The target is the acetolactate synthase small subunit from Coriobacteriia.

Target sequence: MDKVLSVENFTLSIIVANRAGALSRVTGLFSRRGYNIDTLTVSPMVEDVTMSRIIMTSSGDEATRKQIIKQLDKLFDVKEVKLI

Starting nanobody, numbered sequentially along the chain: DVQLVESGGGLVQAGGSLGLSCAASGTTYKIFMPGWYRQAPGKQREMVATSYSDGTLYYADSAKGRFTISRDNAKNTVYLQMNSLKPEDTAVYYCNYLFNIGGGEYTLYWGQGTQVTVSS

Predicted starting complex, target first:
Amino acid sequence: MDKVLSVENFTLSIIVANRAGALSRVTGLFSRRGYNIDTLTVSPMVEDVTMSRIIMTSSGDEATRKQIIKQLDKLFDVKEVKLI
Amino acid sequence: DVQLVESGGGLVQAGGSLGLSCAASGTTYKIFMPGWYRQAPGKQREMVATSYSDGTLYYADSAKGRFTISRDNAKNTVYLQMNSLKPEDTAVYYCNYLFNIGGGEYTLYWGQGTQVTVSS
């Protein structure tokens, strides 16, 4: 039987500069490209309050997940993107 | 406890209009980035309109020119005015809010959805 590659849930940890518009640019990437955001939280990093960590759950196939990470890495506000 | 409640959905003929609202209650947090999404049967949820923190508005191509997002911060309420409705606009419409919960922390909340049905 043939199987269609299913949508999978995944979680990203995104470290961003804590500057005006940074969060909007991250979430706007998802909105503009039609990617789903299931949960999202943002907290300042204890080690460096000029940076914040975004924990986001989303869904998509492997190609979508890789594209999301690639696009996030291109944002000048984003220091790090990790799949967790 | 924070609650997002959509209202204004219903049945409308093609070419008609509907106004949706999404009220946040149970919080003194201010709306940071409200958005409207929809999910049609058999499809994934898609963005319809988002209001960014700087006031910039973004619309999906399918909504441009027909839909308008607005907000009333005093009422903690976000609206979606939908004009020139088409049968393909039939979906469950959800609002979400990204709330600034203080101390530089933000959290996303989703509403329960309201059905919009557009008959031909």

All structures and binding effects described here are computed, and none has been measured.

Step 1. What does Phe32Tyr/Tyr58Glu, in the nanobody's CDR1 and CDR2, do to the starting design?

Prediction: The variant ranks far lower, so the starting design remains the baseline, the best design so far. There, binder Phe32 rests against target Leu23, while binder Tyr58 lies against target Arg32 and hydrogen-bonds to its backbone. The variant has no reliable placement on the target. A hydroxyl near a nonpolar leucine and the loss of a ring beside Arg32 are both possible costs.

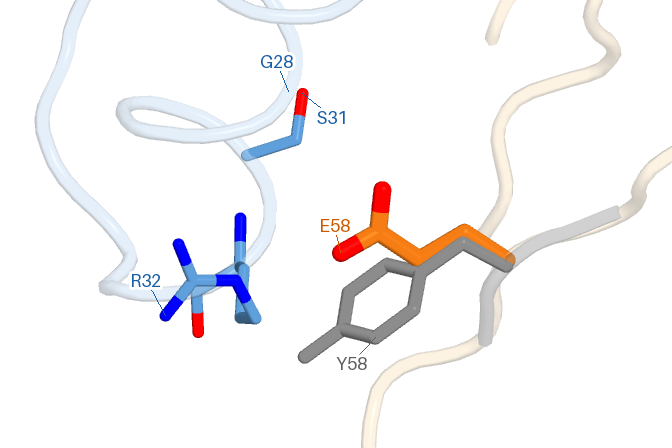
Tyr58Glu, overlaid on the baseline pose near target Gly28, Ser31 and Arg32, with the old side chain gray, the new one orange and target residues blue. Throughout, dashed lines are the polar contacts of just the one model drawn; the text goes by what most predictions agree on, which may be fewer bonds.

Step 2. How does Leu98Gln/Leu108Ile, in CDR3, fare?

Prediction: It comes out far behind and is dropped. Both binder leucines contact target Leu40, with Leu98 also reaching Leu23 and Leu108 forming a backbone hydrogen bond to Leu40. No convincing complex emerges after the change. Polar glutamine may suit this greasy patch poorly, and isoleucine, which branches closer to the backbone, may not fit as leucine does.

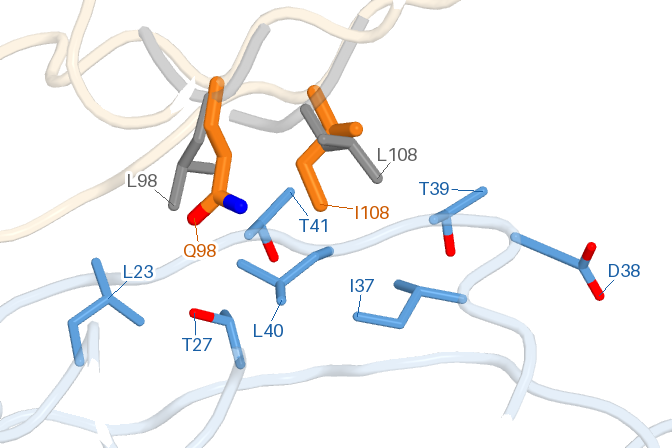
Leu98Gln/Leu108Ile, overlaid on the baseline pose near target Leu23, Thr27 and Ile37 through Thr41.

Step 3. What follows from Thr50Ile/Tyr106Leu, in CDR2 and CDR3?

Prediction: Binding is expected to weaken greatly, and the baseline stays. Binder Thr50 only grazes target Ser31, whereas binder Tyr106 spans target Leu23 in a helix and Val42 in a strand, pairing with the latter's backbone. The variant's position is uncertain. Leucine may be a poor substitute for that broad ring, though the bulkier, nonpolar Ile50 could also contribute.

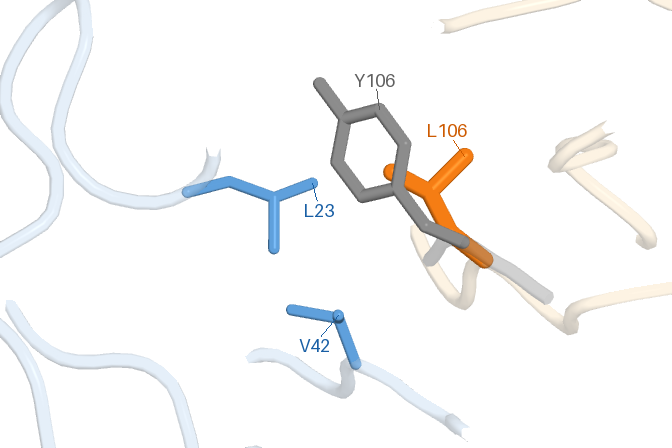
Tyr106Leu beside target Leu23 and Val42.

Step 4. Where does Phe32Tyr/Tyr106Thr rank?

Prediction: Far below the baseline, which is retained. These mutations alter two binder rings that touch target Leu23, and the variant cannot be placed with confidence. Threonine is probably too small and polar to bridge target Leu23 and Val42, but its effect cannot be separated from that of Tyr32.

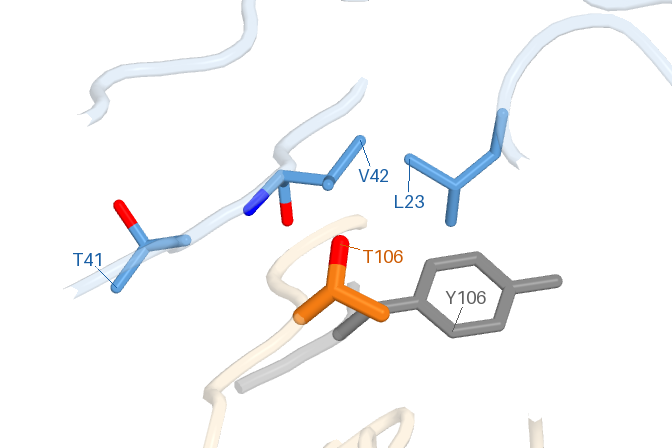
Tyr106Thr, overlaid on the baseline pose near target Leu23, Thr41 and Val42.

Step 5. What is the effect of Tyr52Leu/Tyr106Phe, in CDR2 and CDR3?

Prediction: The pair comes out far ahead and becomes the baseline. Binder Leu52 sits against target Gly28 as tyrosine did, and binder Phe106 preserves the contacts with target Leu23 and Val42, backbone bond included. The gains appear elsewhere: framework Gln44 meets target Val7 and hydrogen-bonds to Ser59, while binder Thr50 hydrogen-bonds to target Ser31. The nanobody may settle a little differently, but neither mutation can be credited alone.

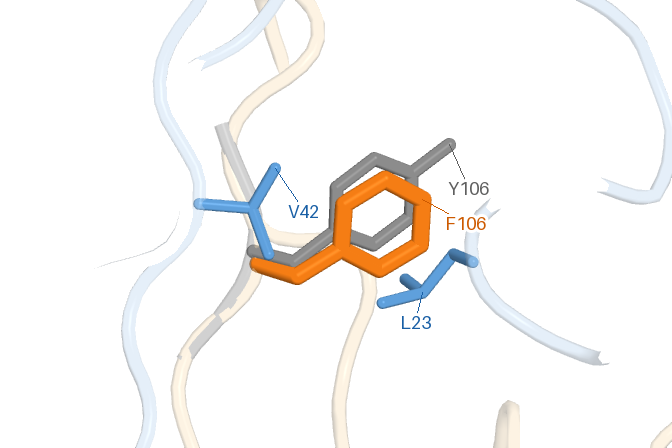
Tyr106Phe beside target Leu23 and Val42.

Step 6. How does Glu105Val/Phe106Tyr, in CDR3, compare with this baseline?

Prediction: It ranks lower and is set aside. Binder Glu105 lies against target Ser43, whereas valine only brushes the stretch from Val42 to Pro44. Binder Tyr106 keeps the phenylalanine's contacts, and binder Met33 and Met47 gain contacts with target Leu23 and Ser31, respectively. Looser contact at the strand may contribute to the decline, as may the restored hydroxyl.

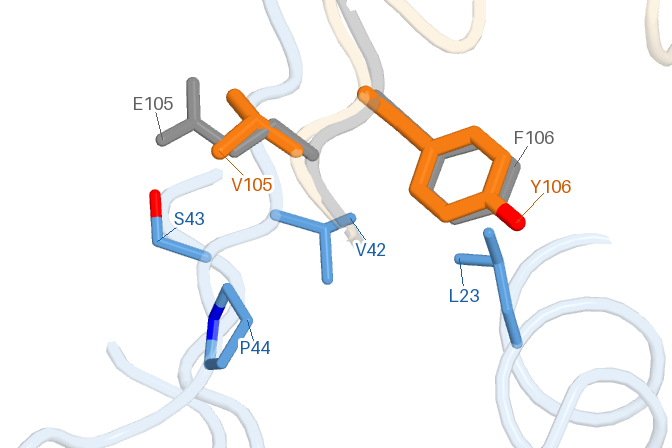
Glu105Val/Phe106Tyr with target Leu23, Val42, Ser43 and Pro44.

Step 7. What happens with Leu98Met/Phe106Tyr?

Prediction: Modelled binding weakens sharply, leaving the baseline in place. Binder Met98 still touches target Leu40, and binder Tyr106 retains the backbone bond to target Val42 but no longer packs against it. Binder positions 32, 98 and 106 all lose target Leu23. That loss of hydrophobic packing plausibly outweighs a new hydrogen bond from binder Thr107 to target Thr41 and a contact between binder Met47 and target Ser31.

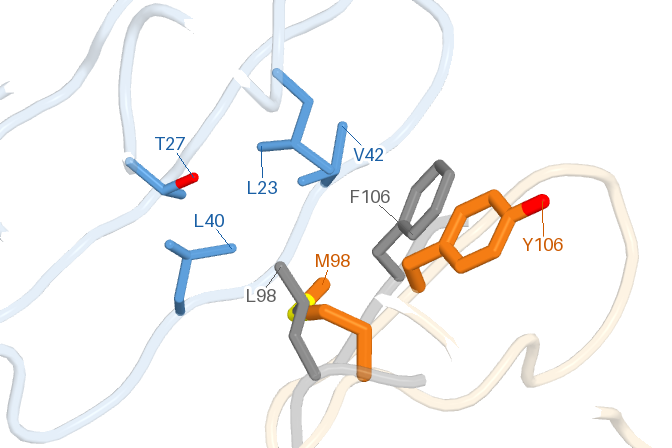
Leu98Met/Phe106Tyr with target Leu23, Thr27, Leu40 and Val42.

Step 8. How does the design respond to Phe106Arg/Leu108Gln?

Prediction: It falls far behind, and neither mutation is kept. In the baseline, binder Phe106 covers target Leu23 and Val42, binder Leu108 covers target Thr39 and Leu40, and both bond to the strand's backbone. The variant finds no dependable binding orientation. Burying charged and polar groups on this largely nonpolar surface is likely to be costly.

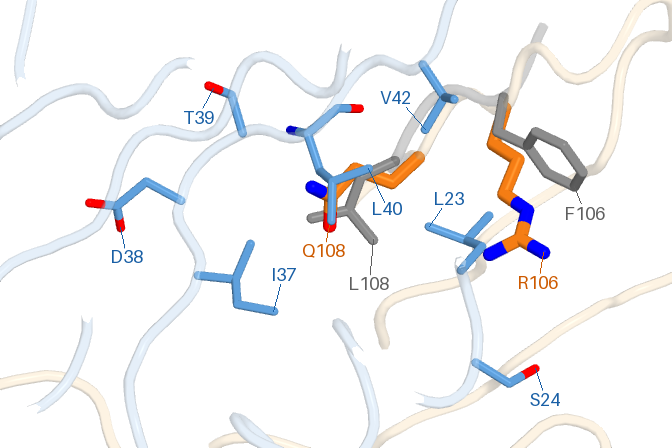
Phe106Arg/Leu108Gln, overlaid on the baseline pose near target Leu23, Thr39, Leu40 and Val42.

Step 9. What comes of Phe32Tyr/Tyr58Phe, which adds one hydroxyl and removes another?

Prediction: The baseline ranks higher and stays. Binder Phe58 holds the tyrosine's contacts with target Ser31 and Arg32. Binder Tyr32 keeps target Leu23 but loses Ser24, and the hydrogen bond from binder Ser53 to that serine also disappears. This points tentatively to a disturbance around position 32, without clearing the mutation at 58.

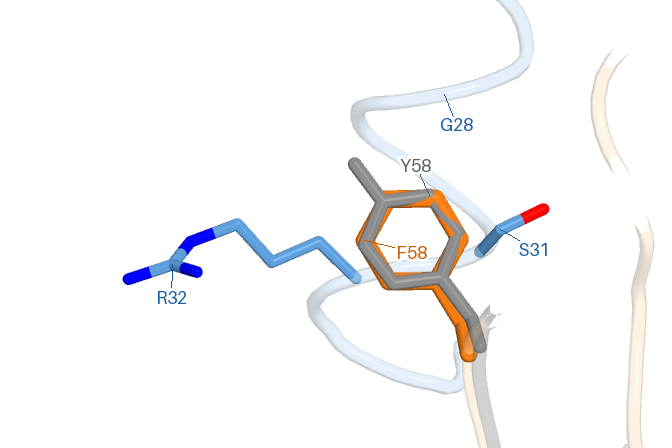
Tyr58Phe near target Gly28, Ser31 and Arg32.

Step 10. What does Gly104Val/Glu105Tyr do in CDR3?

Prediction: It is predicted to weaken binding substantially and is discarded. Binder Gly104 only skims the target. Both new side chains reach target Pro44, and Tyr105 keeps the glutamate's contact with Ser43, yet binder Leu98 loses target Leu23. Replacing a flexible glycine and adding bulk may reshape the loop at the expense of its overall fit.

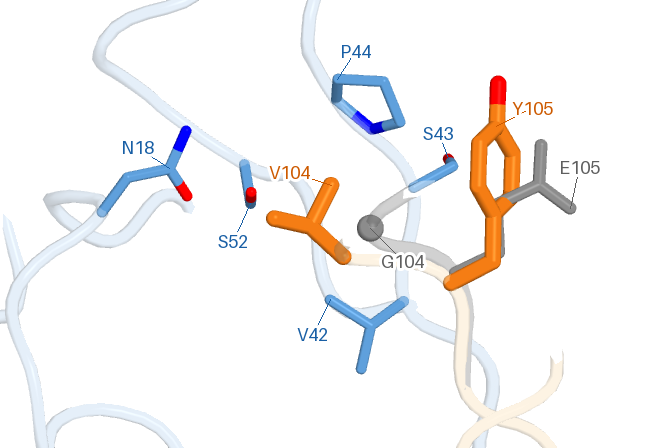
Gly104Val/Glu105Tyr with target Asn18, Val42, Ser43, Pro44 and Ser52.

Step 11. Where does Phe32Gln/Glu105His leave the design?

Prediction: Behind the baseline, which carries on. Binder His105 hydrogen-bonds to target Ser43 and adds contact with Pro44, but binder Gln32 gives up the ring's hold on target Leu23 and Ser24. Elsewhere, binder Met33 reaches target Leu23 and binder Tyr58 hydrogen-bonds to target Arg32, while binder Gln44 loses its bond to target Ser59. The gains may not compensate for the missing ring.

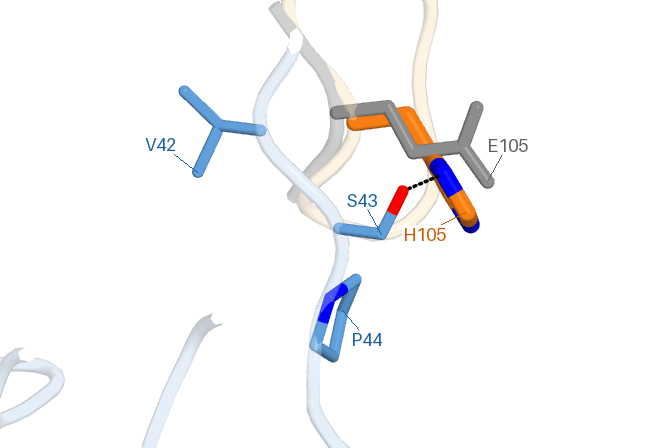
Glu105His beside target Val42, Ser43 and Pro44.

Step 12. How does Gly104Ser/Leu108Tyr perform?

Prediction: This variant ranks much lower and is not adopted. Its placement is too uncertain to say what replaces binder Leu108's contacts with target Thr39 and Leu40. Tyrosine may be too large where the two backbones pair, and serine may restrict a loop shape that glycine allows.

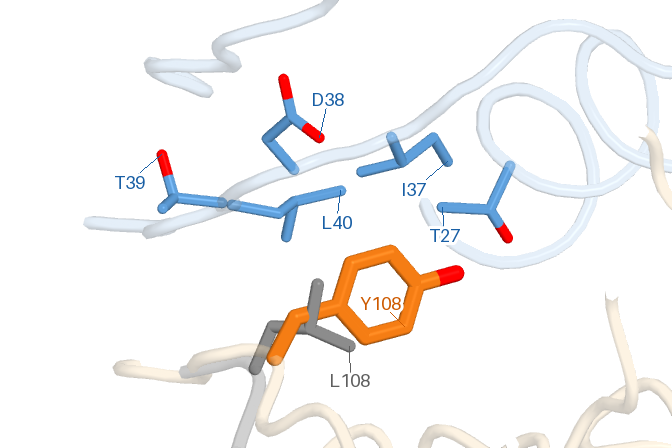
Leu108Tyr near target Thr27 and Ile37 through Leu40.

Step 13. What results from Phe32Val/Gly104Leu?

Prediction: Computed binding weakens, so the baseline is unchanged. Binder Leu104 contacts target Pro44, which glycine hardly reaches, but binder Val32 has no lasting contact with the target. Valine seems too short to replace phenylalanine against target Leu23 and Ser24, and losing the glycine may carry its own cost.

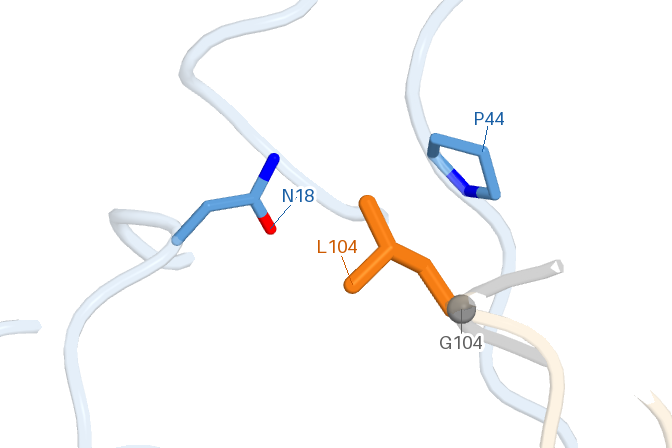
Gly104Leu near target Asn18 and Pro44.

Step 14. How does Pro34Ala/Gly55Asp, in CDR1 and CDR2, compare?

Prediction: It ranks higher and becomes the baseline. Neither position touches the target consistently, before or after. Binder Met47 gains contact with target Ser31, while binder Gln44 loses its bond to target Ser59 and binder Leu52 loses target Gly28. These contacts do not explain the improvement, though an indirect effect on the nanobody's shape is possible.

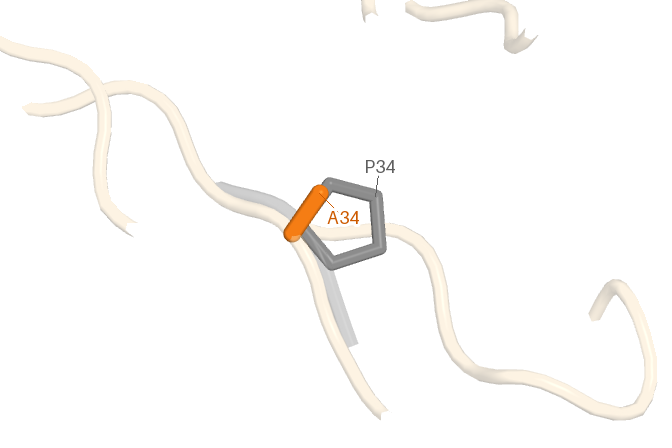
Pro34Ala, with no target residue close enough to be drawn.

Step 15. What is the outcome of Ile101Leu/Thr107Gln, in CDR3?

Prediction: The pair is predicted to strengthen binding, and both mutations join the baseline. Binder Thr107 only just reaches target Leu40 and Thr41, whereas the longer glutamine lies against Thr41. Binder position 101 makes no persistent contact with either side chain. Glutamine's reach is a possible explanation, but Leu101 could also act through the loop's shape.

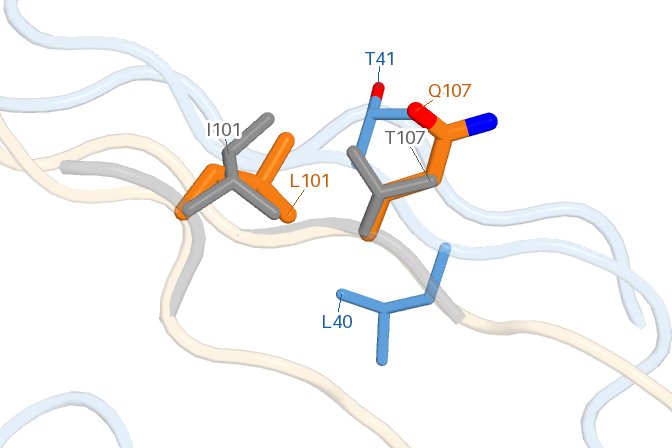
Ile101Leu/Thr107Gln with target Leu40 and Thr41.

Step 16. What does Leu98Phe/Phe106Leu, which exchanges two side chains, do?

Prediction: The exchange comes out far behind and is dropped. Binder Phe98 keeps target Leu40 and adds Thr27, binder Leu106 retains target Leu23 and Val42 along with the backbone bond, and binder Leu108 gains target Ile37. The contacts alone do not account for the fall. Side-chain shape may matter more here than the number of neighbors touched.

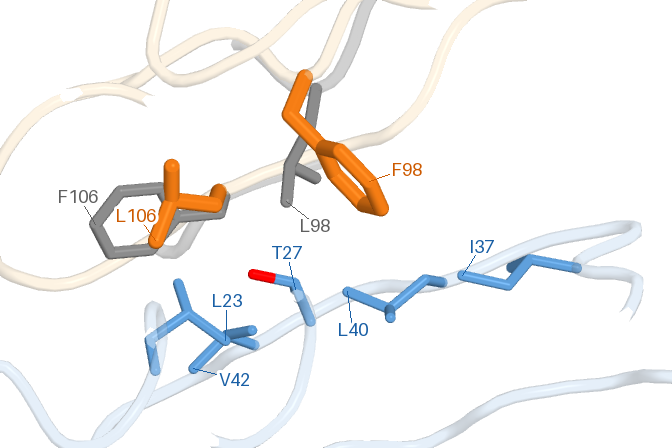
Leu98Phe/Phe106Leu with target Leu23, Thr27, Ile37, Leu40 and Val42.

Step 17. How does Phe106Tyr/Gln107Thr, which restores two starting residues, fare?

Prediction: It ranks about level, and the baseline is kept. Binder Tyr106 makes the same contacts with target Leu23 and Val42, and binder Thr107 now rests against target Thr41 as glutamine does. Unless the two effects cancel, neither Phe106 nor Gln107 appears essential in this background, a reason for caution in crediting them with the earlier gains.

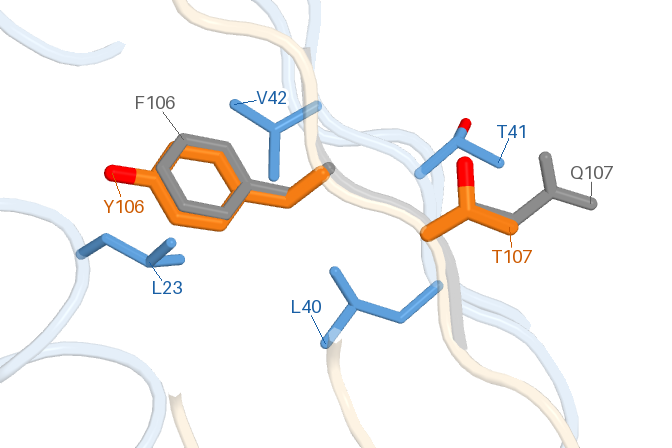
Phe106Tyr/Gln107Thr with target Leu23, Leu40, Thr41 and Val42.

The best design overall comes from step 15 and carries Pro34Ala/Tyr52Leu/Gly55Asp/Ile101Leu/Tyr106Phe/Thr107Gln. It ranks far above the start, and its interface is predicted with confidence.

Final sequence: DVQLVESGGGLVQAGGSLGLSCAASGTTYKIFMAGWYRQAPGKQREMVATSLSDDTLYYADSAKGRFTISRDNAKNTVYLQMNSLKPEDTAVYYCNYLFNLGGGEFQLYWGQGTQVTVSS

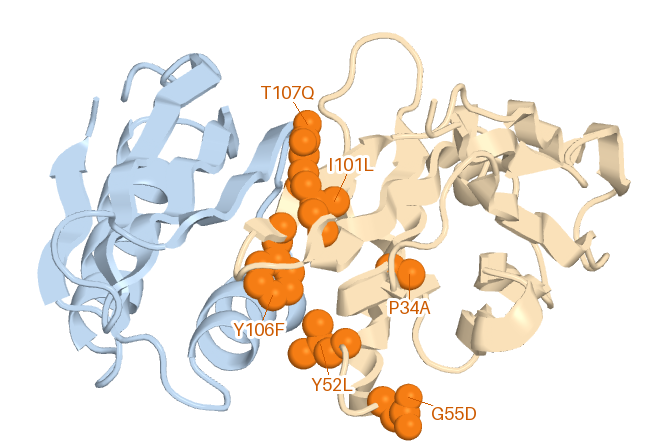
The whole final complex, with the target pale blue, the binder pale orange and side chains that differ from the start as orange spheres.

Against this target, the predictions favor a binder that hydrogen-bonds along the strand's backbone and covers the nonpolar surface beside it. Binder Phe106, Leu108 and Trp110 bond to the backbone of target Val42, Leu40 and Asp38, respectively, and framework Arg45 forms a salt bridge with Asp38. Along the helix, binder Ser53 hydrogen-bonds to target Ser24, and binder Tyr58 lies against target Ser31 and Arg32. Arg45, Ser53 and Trp110 are never mutated, so their importance is inferred from contacts alone.

The preferred binder side chains are phenylalanine at 32 and an aromatic ring at 106, both against target Leu23, with leucines at 98 and 108 against target Leu40. Tyrosine at 106 can rank as well as phenylalanine, depending on the accompanying residues. Because every step pairs two mutations, these preferences remain inferences. The predictions argue against polar or differently shaped replacements for the two leucines, against removing the ring at 32 or 106, and against replacing binder Gly104 or Glu105 merely to add contact near target Pro44.